# Nanobody variants against a 16S rRNA methyltransferase

The target was a 16S rRNA methyltransferase: MNEHYFSQNPEVEHDFHEIVVELRGRKYIFLTDAGVFSRKRIDRGTELLIKAMQIKLSDKVLDMGCGYGPIGIVAADLALEGQVVMVDINQRAVELAKENLERNCITNARVILSDGFSNVEDKDFDVILMNPPFRAGKKVVYPLIEKSREHLKPGGLLYTVCRTRQGAKSLAKKIEKVFGEVDEVDKGSGYRVYCGIKR

The starting nanobody, numbered sequentially rather than by an antibody scheme, was: EVQLVESGGGLVQPGGSLTLSCAASGFTLSDYVTAWYRQAPGKKRELVAGITRKGGTRYMDSVKGRFTISRDNAKNSVYLQMNSLRAEDTAVYYCATPYTDPSRFENVWGQGTLVTVSS

Backbone model:
């Protein structure tokens, strides 16, 4: 665990919880830290993204900003003959995601500490997934969308999710600008899921 | 050289039992989670059972109570005891572990062992 991150904010307490949830017809067990992440249930944006994402059996997948790992872990089960790379800038998130890989017996995923794409060398992903926090802002999110295109194979997909009232229209326009097109592939619970295709 | 070798498959009648083994070489198996997968002809590969580094286990619903995963650290092996076998258990069974080399990622899979449940 990265103690430096949490010692810079001594008011933040660790409050570990387990979430047992069914996603895409399978049960998962996630360890979470309520002082940092969602406490009692999977984030609704994350849930909608997981529902909407189309992952093929042999896909190579990137989960950008994986948190405690729910998106990447479900993707690993869907891409059982493929691979999932999960990254987060937060060392505590990386540690939780590694624990959650083990708890769910995932054998085809790995977790890397990375500031965006800084430690992501692969440029042959079939799918990139991200649920960026709204408070990260355009200055963080939009470069990630641009870099996503550079890290995808031709024909590869970017999936992202956003709150409808927190800039979803602007996000969709950015994806369209970078990829030349954008699809809204699902919506619900105040969120929308967008998909860009690299032609 | 990192390698997993499955064995113990064969032909068995419904209601019968088999023990599959997964022997590792080139690394210590107990340092990683190990999982059994299966793939029937024309079907997608699916998780059957897994065992964590600390011995926790997970099973798919259709095999709970019939299959048991275990590990023998002295033999660097993981086993799948399959009881009360059914025709739908017919598949090639694979074991896998994550490879955690910081410079690369690659699942370690064996060649598989065929289990046929037929009357």
């Amino acid at each position: 665990m990265n103690e430096h991150y949490f010692s810079q904010n001594p008011e933040v307490e660790h409050d570990f919880h387990e979430i047992v949830v069914e996603l895409r017809g399978r049960k998962y067990i996630f360890l979470t830290d309520a002082g940092v992440f969602s406490r009692k249930r999977i984030d609704r944006g994350t849930e909608l993204l997981i529902k909407a994402m189309q992952i093929k059996l042999s896909d190579k997948v990137l989960d950008m900003g994986c948190g405690y790992g729910p998106i990447g872990i479900v993707a690993a089960d869907l891409a059982l003959e493929g691979q999932v790379v999960m990254v987060d800038i937060n060392q505590r998130a990386v540690e939780l995601a590694k624990e959650n890989l083990e708890r769910n017996c995932i054998t085809n995923a790995r977790v890397i500490l990375s500031d965006g794409f800084s430690n992501v060398e692969d440029k042959d992903f079939d799918v990139i997934l991200m649920n960026p926090p709204f408070r990260a802002g355009k200055k963080v999110v939009y470069p990630l969308i641009e870099k996503s295109r550079e890290h995808l194979k031709p024909g590869g997909l970017l999936y992202t999710v956003c709150r409808t009232r927190q800039g979803a229209k602007s996000l969709a326009k950015k994806i369209e600008k970078v990829f030349g097109e954008v699809d809204e592939v699902d919506k619900g619970s105040g969120y929308r899921v967008y998909c860009g295709i690299k032609r | 050289e990192v390698q997993l070798v499955e064995s113990g498959g064969g032909l068995v009648q419904p209601g019968g039992s088999l023990t599959l083994s997964c022997a590792a070489s080139g690394f210590t198996l107990s340092d990683y989670v190990t999982a059994w997968y299966r793939q029937a002809p024309g079907k997608k590969r699916e998780l059957v059972a897994g065992i964590t580094r600390k011995g926790g286990t997970r099973y798919m619903d259709s095999v709970k109570g019939r299959f048991t995963i275990s590990r023998d650290n002295a033999k660097n092996s993981v086993y799948l005891q399959m009881n009360s076998l059914r025709a739908e258990d017919t598949a090639v069974y694979y074991c896998a572990t994550p490879y955690t080399d910081p410079s690369r990622f690659e699942n370690v899979w064996g060649q598989g062992t065929l289990v046929t449940v037929s009357s």

All structures and binding outcomes described here were computed, not measured.

## CDR1 and CDR2 beside target residues 102 to 105

The first mutant combined A35Y and T52N. In the binder, A35 of CDR1 grazed target C105 and T107, and T52 of CDR2 rested against target E102. Predicted affinity sank far below that of the starting design, which remained the reference. No reliable pose emerged; a tyrosine may have been too large for the alanine's space, though T52N could also have contributed.

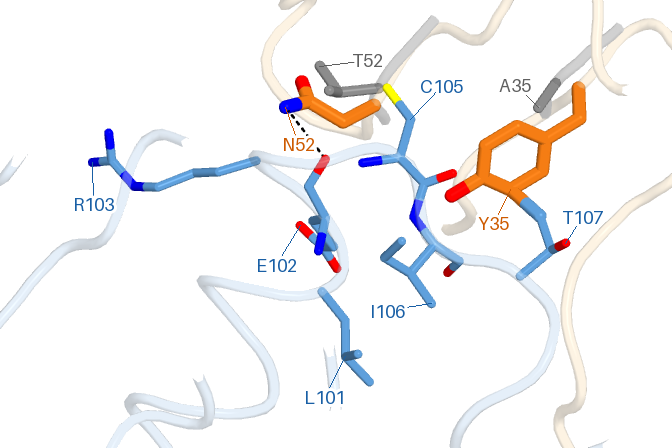
A35Y and T52N near target E102, C105 and T107, with old side chains gray, new ones orange and target residues blue. Each close-up shows one of several predicted models, with close polar atoms joined by dashes; the text counts only contacts that most of the models share.

T52H and R58I both changed CDR2. Binder T52 lay against target E102, while R58 covered target N104 and C105 and hydrogen-bonded to the backbones of K27 and N104. Modelled affinity for the target decreased. The complex could not be placed with confidence, so no contacts explained the loss.

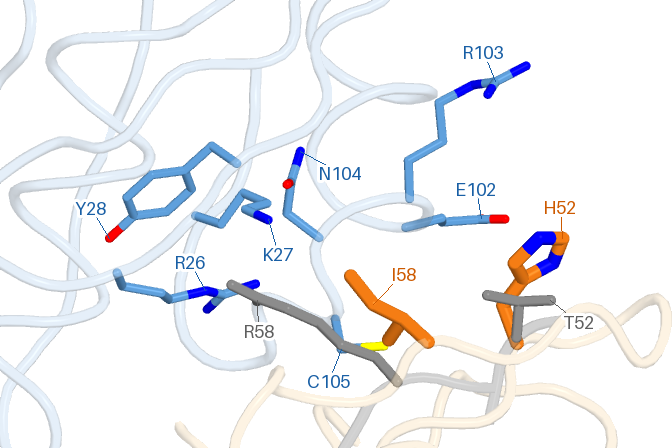
R58I and T52H beside target K27, E102, N104 and C105.

R58L alone replaced that same arginine, with its hydrogen bonds to the target backbone. The takeaway was a large improvement in predicted binding, and this mutant became the reference. Leucine gave up the hydrogen bonds but still lay against target N104 and C105, suggesting that a compact hydrophobic group suited this patch better than a long, charged one.

Contacts also shifted elsewhere. Binder M60 met target R26, E106 met target Q83, and the P102 backbone bonded to target R110. Binder Y37 lost its hydrogen bond to target T107, and R45 its salt bridge to target E81.

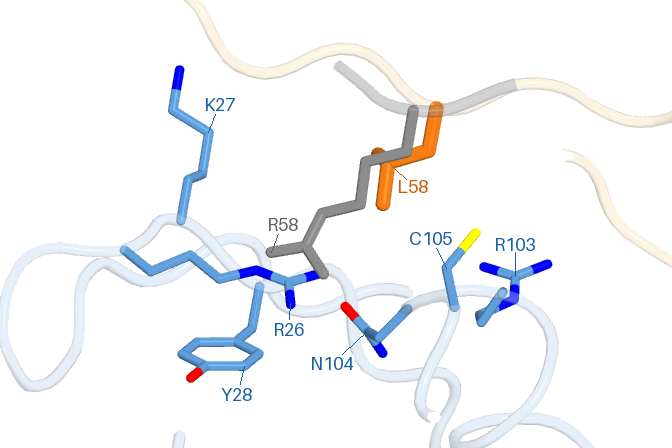
R58L beside target R26, K27, N104 and C105.

G50V and L58S altered a CDR2 glycine that skimmed target C105 and the new leucine on target N104 and C105. Computed affinity fell well below the reference, and the pose was uncertain. Serine would offer little of leucine's nonpolar surface, and valine might crowd the cysteine.

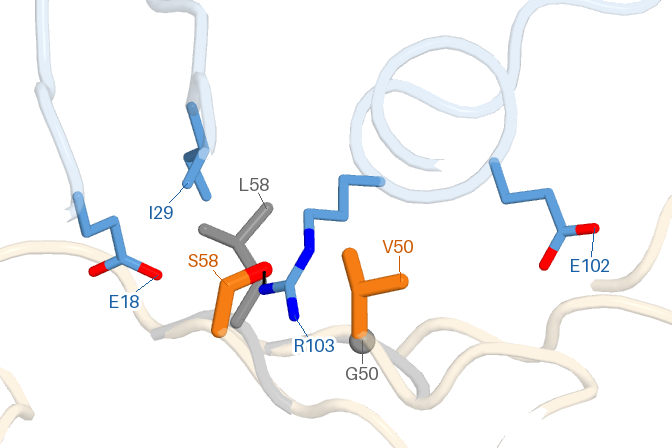
L58S and G50V, with the old binder laid onto the new pose, near target E18, I29, E102 and R103.

## Polar contacts of CDR2 and CDR3

R53G, P102A and E106P came together. Binder R53 held target E102 through a salt bridge and a backbone hydrogen bond; in CDR3, the P102 backbone bonded to target R110, and E106 to target Q83. Predicted affinity decreased sharply, with no dependable pose. Glycine cannot make a salt bridge and proline lacks glutamate's polar tip, so both loops may have lost their hold.

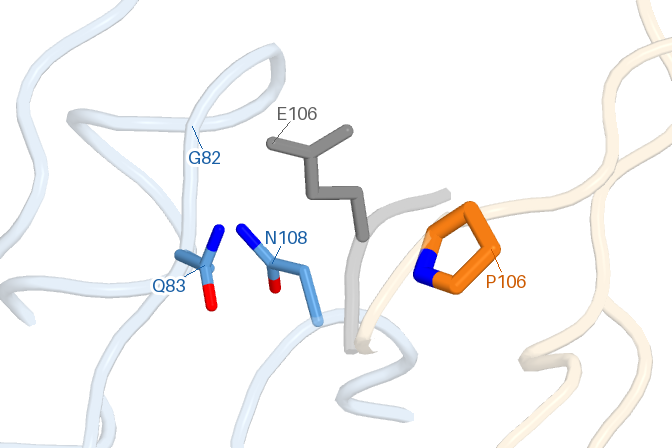
E106P beside target G82, Q83 and N108.

T52S and E106Q changed the binder residues lying against target E102 and Q83, respectively. Here the upshot was that modelled binding deteriorated. S52 only brushed E102, and Q106 bonded to the backbone of target E81 in place of Q83. Binder F105 gained contact with target N108, but P102 lost its bond to target R110. Either the missing threonine methyl or the rearranged CDR3 contacts could have been responsible.

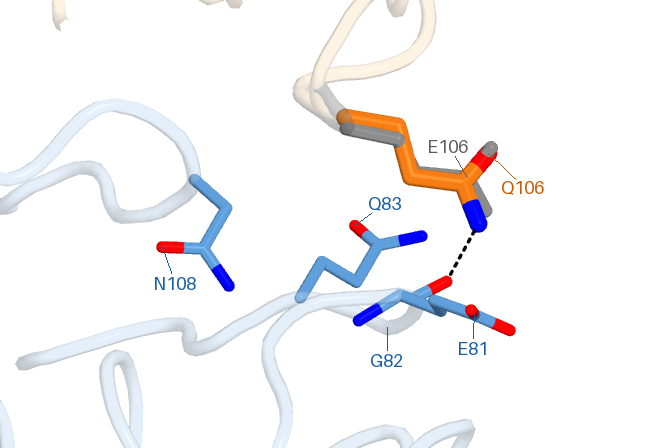
E106Q among target E81, G82, Q83 and N108.

## The surface facing target residues 105 to 110

G50A and L58A put alanine at two binder sites, one just reaching target C105 and the other covering N104 and C105. Expected affinity dropped far beneath the reference. No trustworthy pose was found, but trimming the leucine plausibly removed useful packing, and even a methyl at position 50 may have been hard to fit.

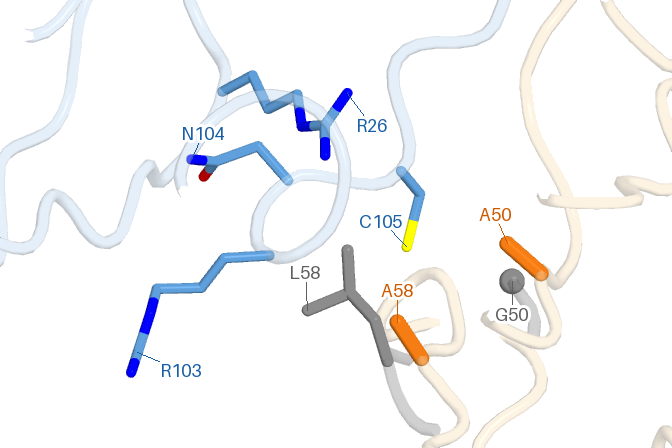
L58A and G50A near target R26, N104 and C105.

The next mutant carried V33Y, G50M and P98T. Binder V33 in CDR1 contacted target E102, C105 and T107, G50 grazed C105, and P98 in CDR3 sat against T107. Computed affinity for the target decreased greatly, and the binding mode was unresolved. Two larger side chains near the same cysteine could have held the target loop away.

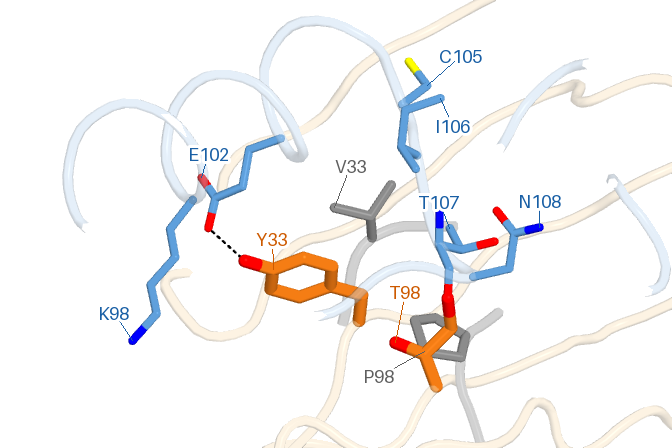
V33Y and P98T facing target E102, C105, T107 and N108.

V33A, G50A and F105W changed the binder's valine and glycine beside target C105, along with a CDR3 phenylalanine lying on target A109 and R110. The result was much poorer predicted binding. Without a credible pose, I could not distinguish lost valine packing from crowding by the alanine at 50 or the larger ring at 105.

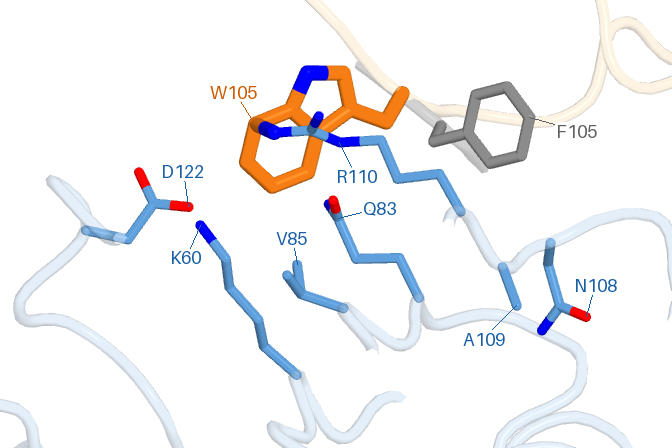
F105W beside target Q83, N108, A109 and R110.

G50L, A96T and P98L followed. Binder G50 and A96 made glancing contact with target C105 and T107, respectively, and P98 rested on T107. Modelled affinity ended up far below the reference, with no settled pose. All three mutations added bulk, which suggested there was little spare room over this loop.

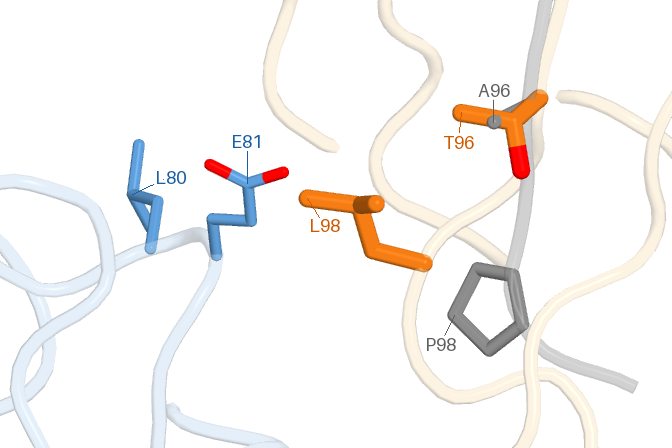
P98L and A96T, with the old binder laid onto the new pose, near target L80 and E81.

G50A was then combined with P102A and F105L. The glycine bordered target C105, while binder P102 and F105 both engaged target R110, with F105 also covering A109. Predicted affinity decreased steeply, and the model gave no firm placement. Losing the aromatic ring or the proline's rigidity might have mattered, but every mutant that replaced G50 had fared similarly.

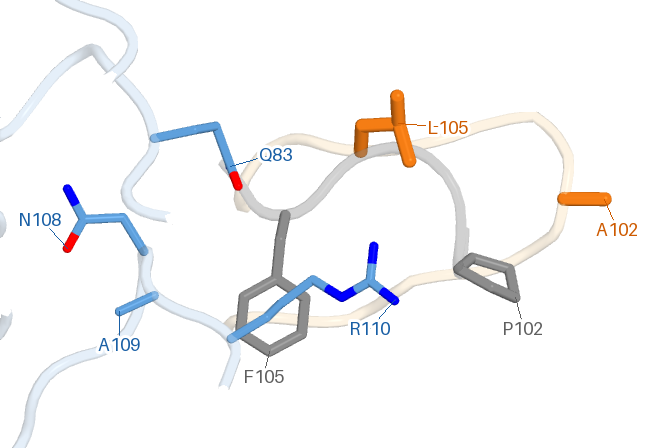
F105L and P102A near target Q83, N108, A109 and R110.

## CDR2 at the target helix

T52K and R53N replaced the two CDR2 residues pressed against target E102, including its salt-bridge partner. The takeaway was a severe deterioration in computed binding. K52 stretched across target E102, R103 and C105, and binder R45 regained its salt bridge to target E81, but N53 hardly reached E102. The lysine apparently could not substitute for the arginine's charge pairing, and may itself have been unfavorable beside the positive R103.

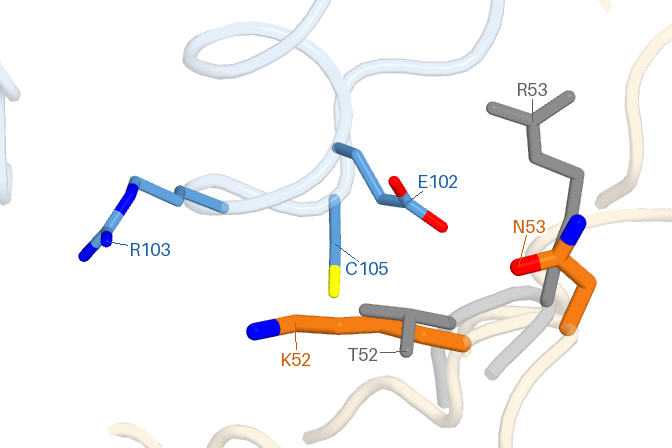
T52K and R53N against target E102, R103 and C105.

## The three CDRs around the target loop

A35R, P102A and N107D were tried together. Binder A35 skimmed target C105, P102 bonded to target R110, and binder N107 hydrogen-bonded to target T107 and the L80 backbone. Expected affinity sank far below the reference. No pose was reliable, though burying a long, charged arginine in an alanine's space would probably be costly.

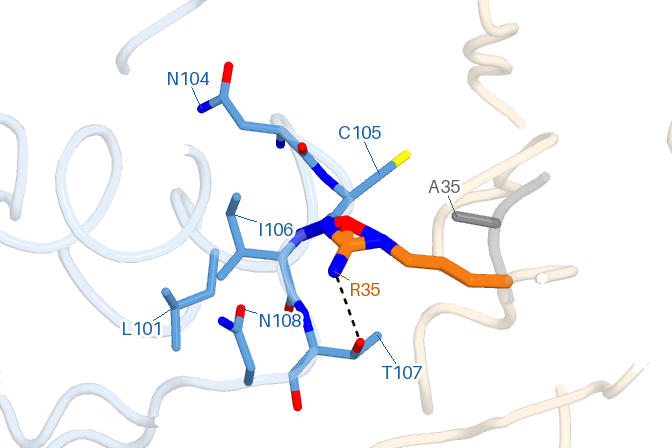
A35R near target N104, C105, I106 and T107.

P98Q and N107T changed two CDR3 residues that touched target T107; the asparagine also bonded to it and to the target L80 backbone. Predicted affinity for the target increased, and both mutations joined R58L in the reference.

Q98 hydrogen-bonded to the backbones of target T107 and A109. The binder's new T107 dropped the L80 bond but bonded to both the side chain and backbone of target T107. Binder F105 gained a backbone bond to target Q83 and contact with N108, while binder V33, P102 and E106 each lost a contact. Better polar pairing along the target loop may explain the gain, although neither mutation was tested alone.

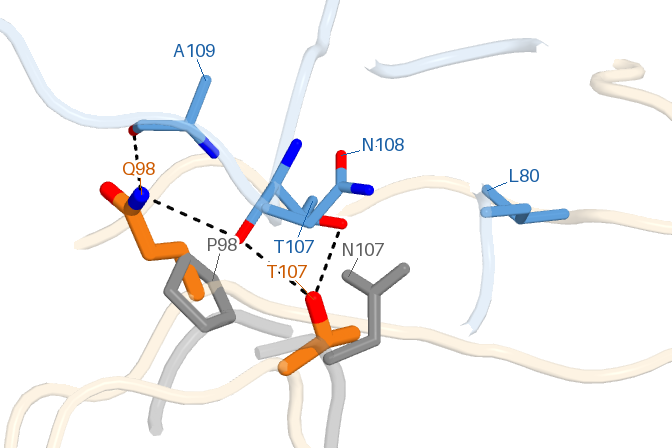
N107T and P98Q beside target L80, T107, N108 and A109.

G50Y, I51V and T107I altered two CDR2 residues at the edge of target C105 and the binder threonine bonded to target T107. In the prediction, binding deteriorated badly and no clear pose remained. Isoleucine has no hydroxyl to offer the target, and tyrosine probably overfilled the glycine's space.

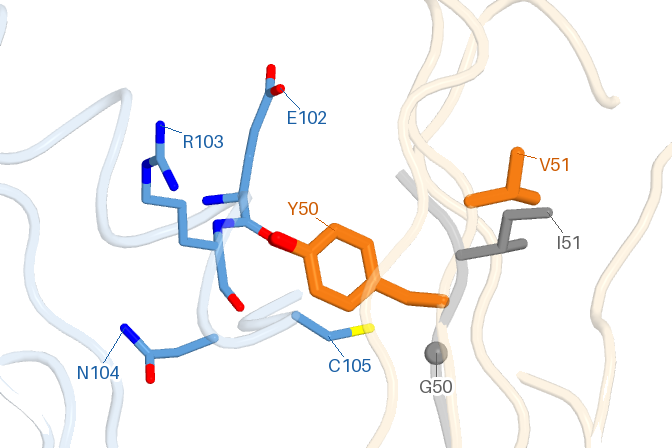
G50Y and I51V near target E102, R103, N104 and C105.

L58M alone exchanged the binder leucine lying on target N104 and C105. Modelled affinity fell below the reference. Methionine kept the contact with C105 but lost N104, so hydrophobicity by itself seemed insufficient. Leucine's branched end probably fitted across the two residues better than a flexible, unbranched chain.

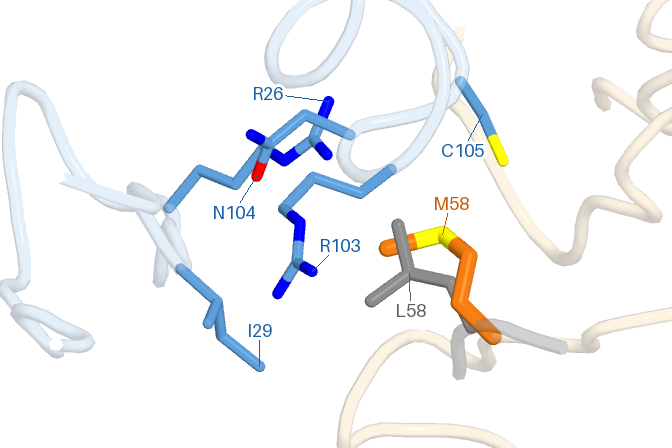
L58M beside target R26, I29, N104 and C105.

L58I, F105I and T107I placed isoleucine at three binder sites. L58 covered target N104 and C105, F105 spanned target Q83 and N108 to R110, and binder T107 bonded to target T107. Computed affinity decreased by a wide margin. I58 kept leucine's partners, but I105 lost Q83, and I107 lay against target N108 without the threonine's hydrogen bonds. That pointed toward the CDR3 mutations, without separating them or clearing L58I.

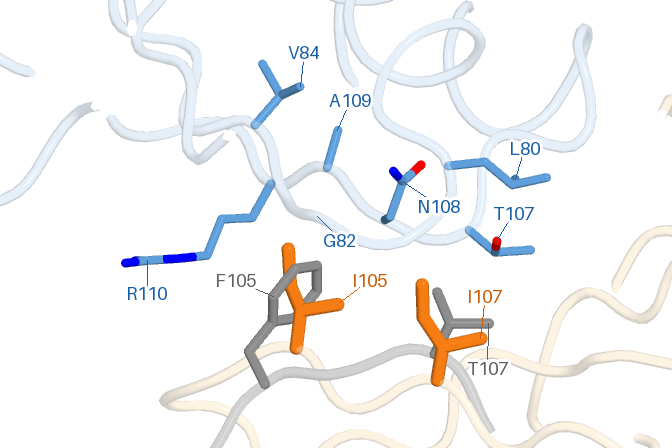
F105I and T107I among target L80, T107, N108, A109 and R110.

Y32F, Q98P and S103D combined a return to proline with two changes at binder positions that had no persistent target contact. Q98 had bonded to the backbones of target T107 and A109. The upshot was improved predicted binding, and all three mutations were kept.

P98 rested on target T107 without those bonds, and F32 and D103 still made no lasting contact. Binder T107 lost its bond to the side chain of target T107 but kept the one to its backbone. The contacts did not explain the gain; an effect on loop conformation was one possibility.

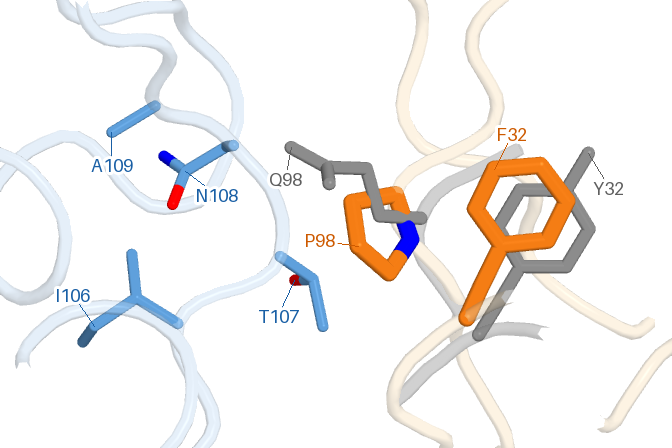
Q98P and Y32F with target I106, T107, N108 and A109.

## The whole interface

The best design carried Y32F, R58L, S103D and N107T. It was predicted to bind far better than the start, with a confidently modelled interface.

Its sequence was: EVQLVESGGGLVQPGGSLTLSCAASGFTLSDFVTAWYRQAPGKKRELVAGITRKGGTLYMDSVKGRFTISRDNAKNSVYLQMNSLRAEDTAVYYCATPYTDPDRFETVWGQGTLVTVSS

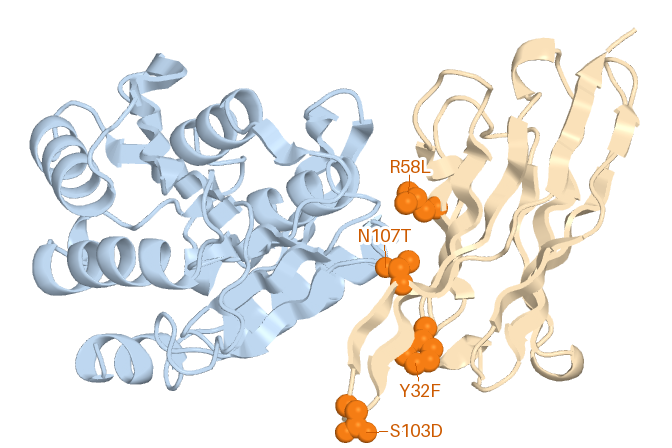
The final complex, with the target pale blue, the binder pale orange and side chains that differ from the start as orange spheres.

The predictions favored a binder fitted closely around target residues 102 to 110. The clearest preference was for leucine at binder position 58, over target N104 and C105, where it beat arginine and methionine in single mutations. Evidence from combined mutations favored threonine at 52 and arginine at 53 against target E102, phenylalanine at 105 across target Q83 and N108 to R110, and a small hydrogen-bonding threonine at 107 against target T107. Proline served at binder position 98, so glutamine's hydrogen bonds appeared dispensable.

Binder V33 added nonpolar contact with target E102 and C105. The framework contributed through positions that were never varied: Y37, R45 and W109 on target L80, L47 on target C105, M60 on target R26, and D61 in a salt bridge with target K27.

The predictions disfavored mutants that removed binder R53, shortened L58, put isoleucine at 107, or added bulk at A35, G50 or A96. None of those changes was isolated, but the pattern suggested keeping small the residues that only graze this target's loop, so that their neighbors can reach it.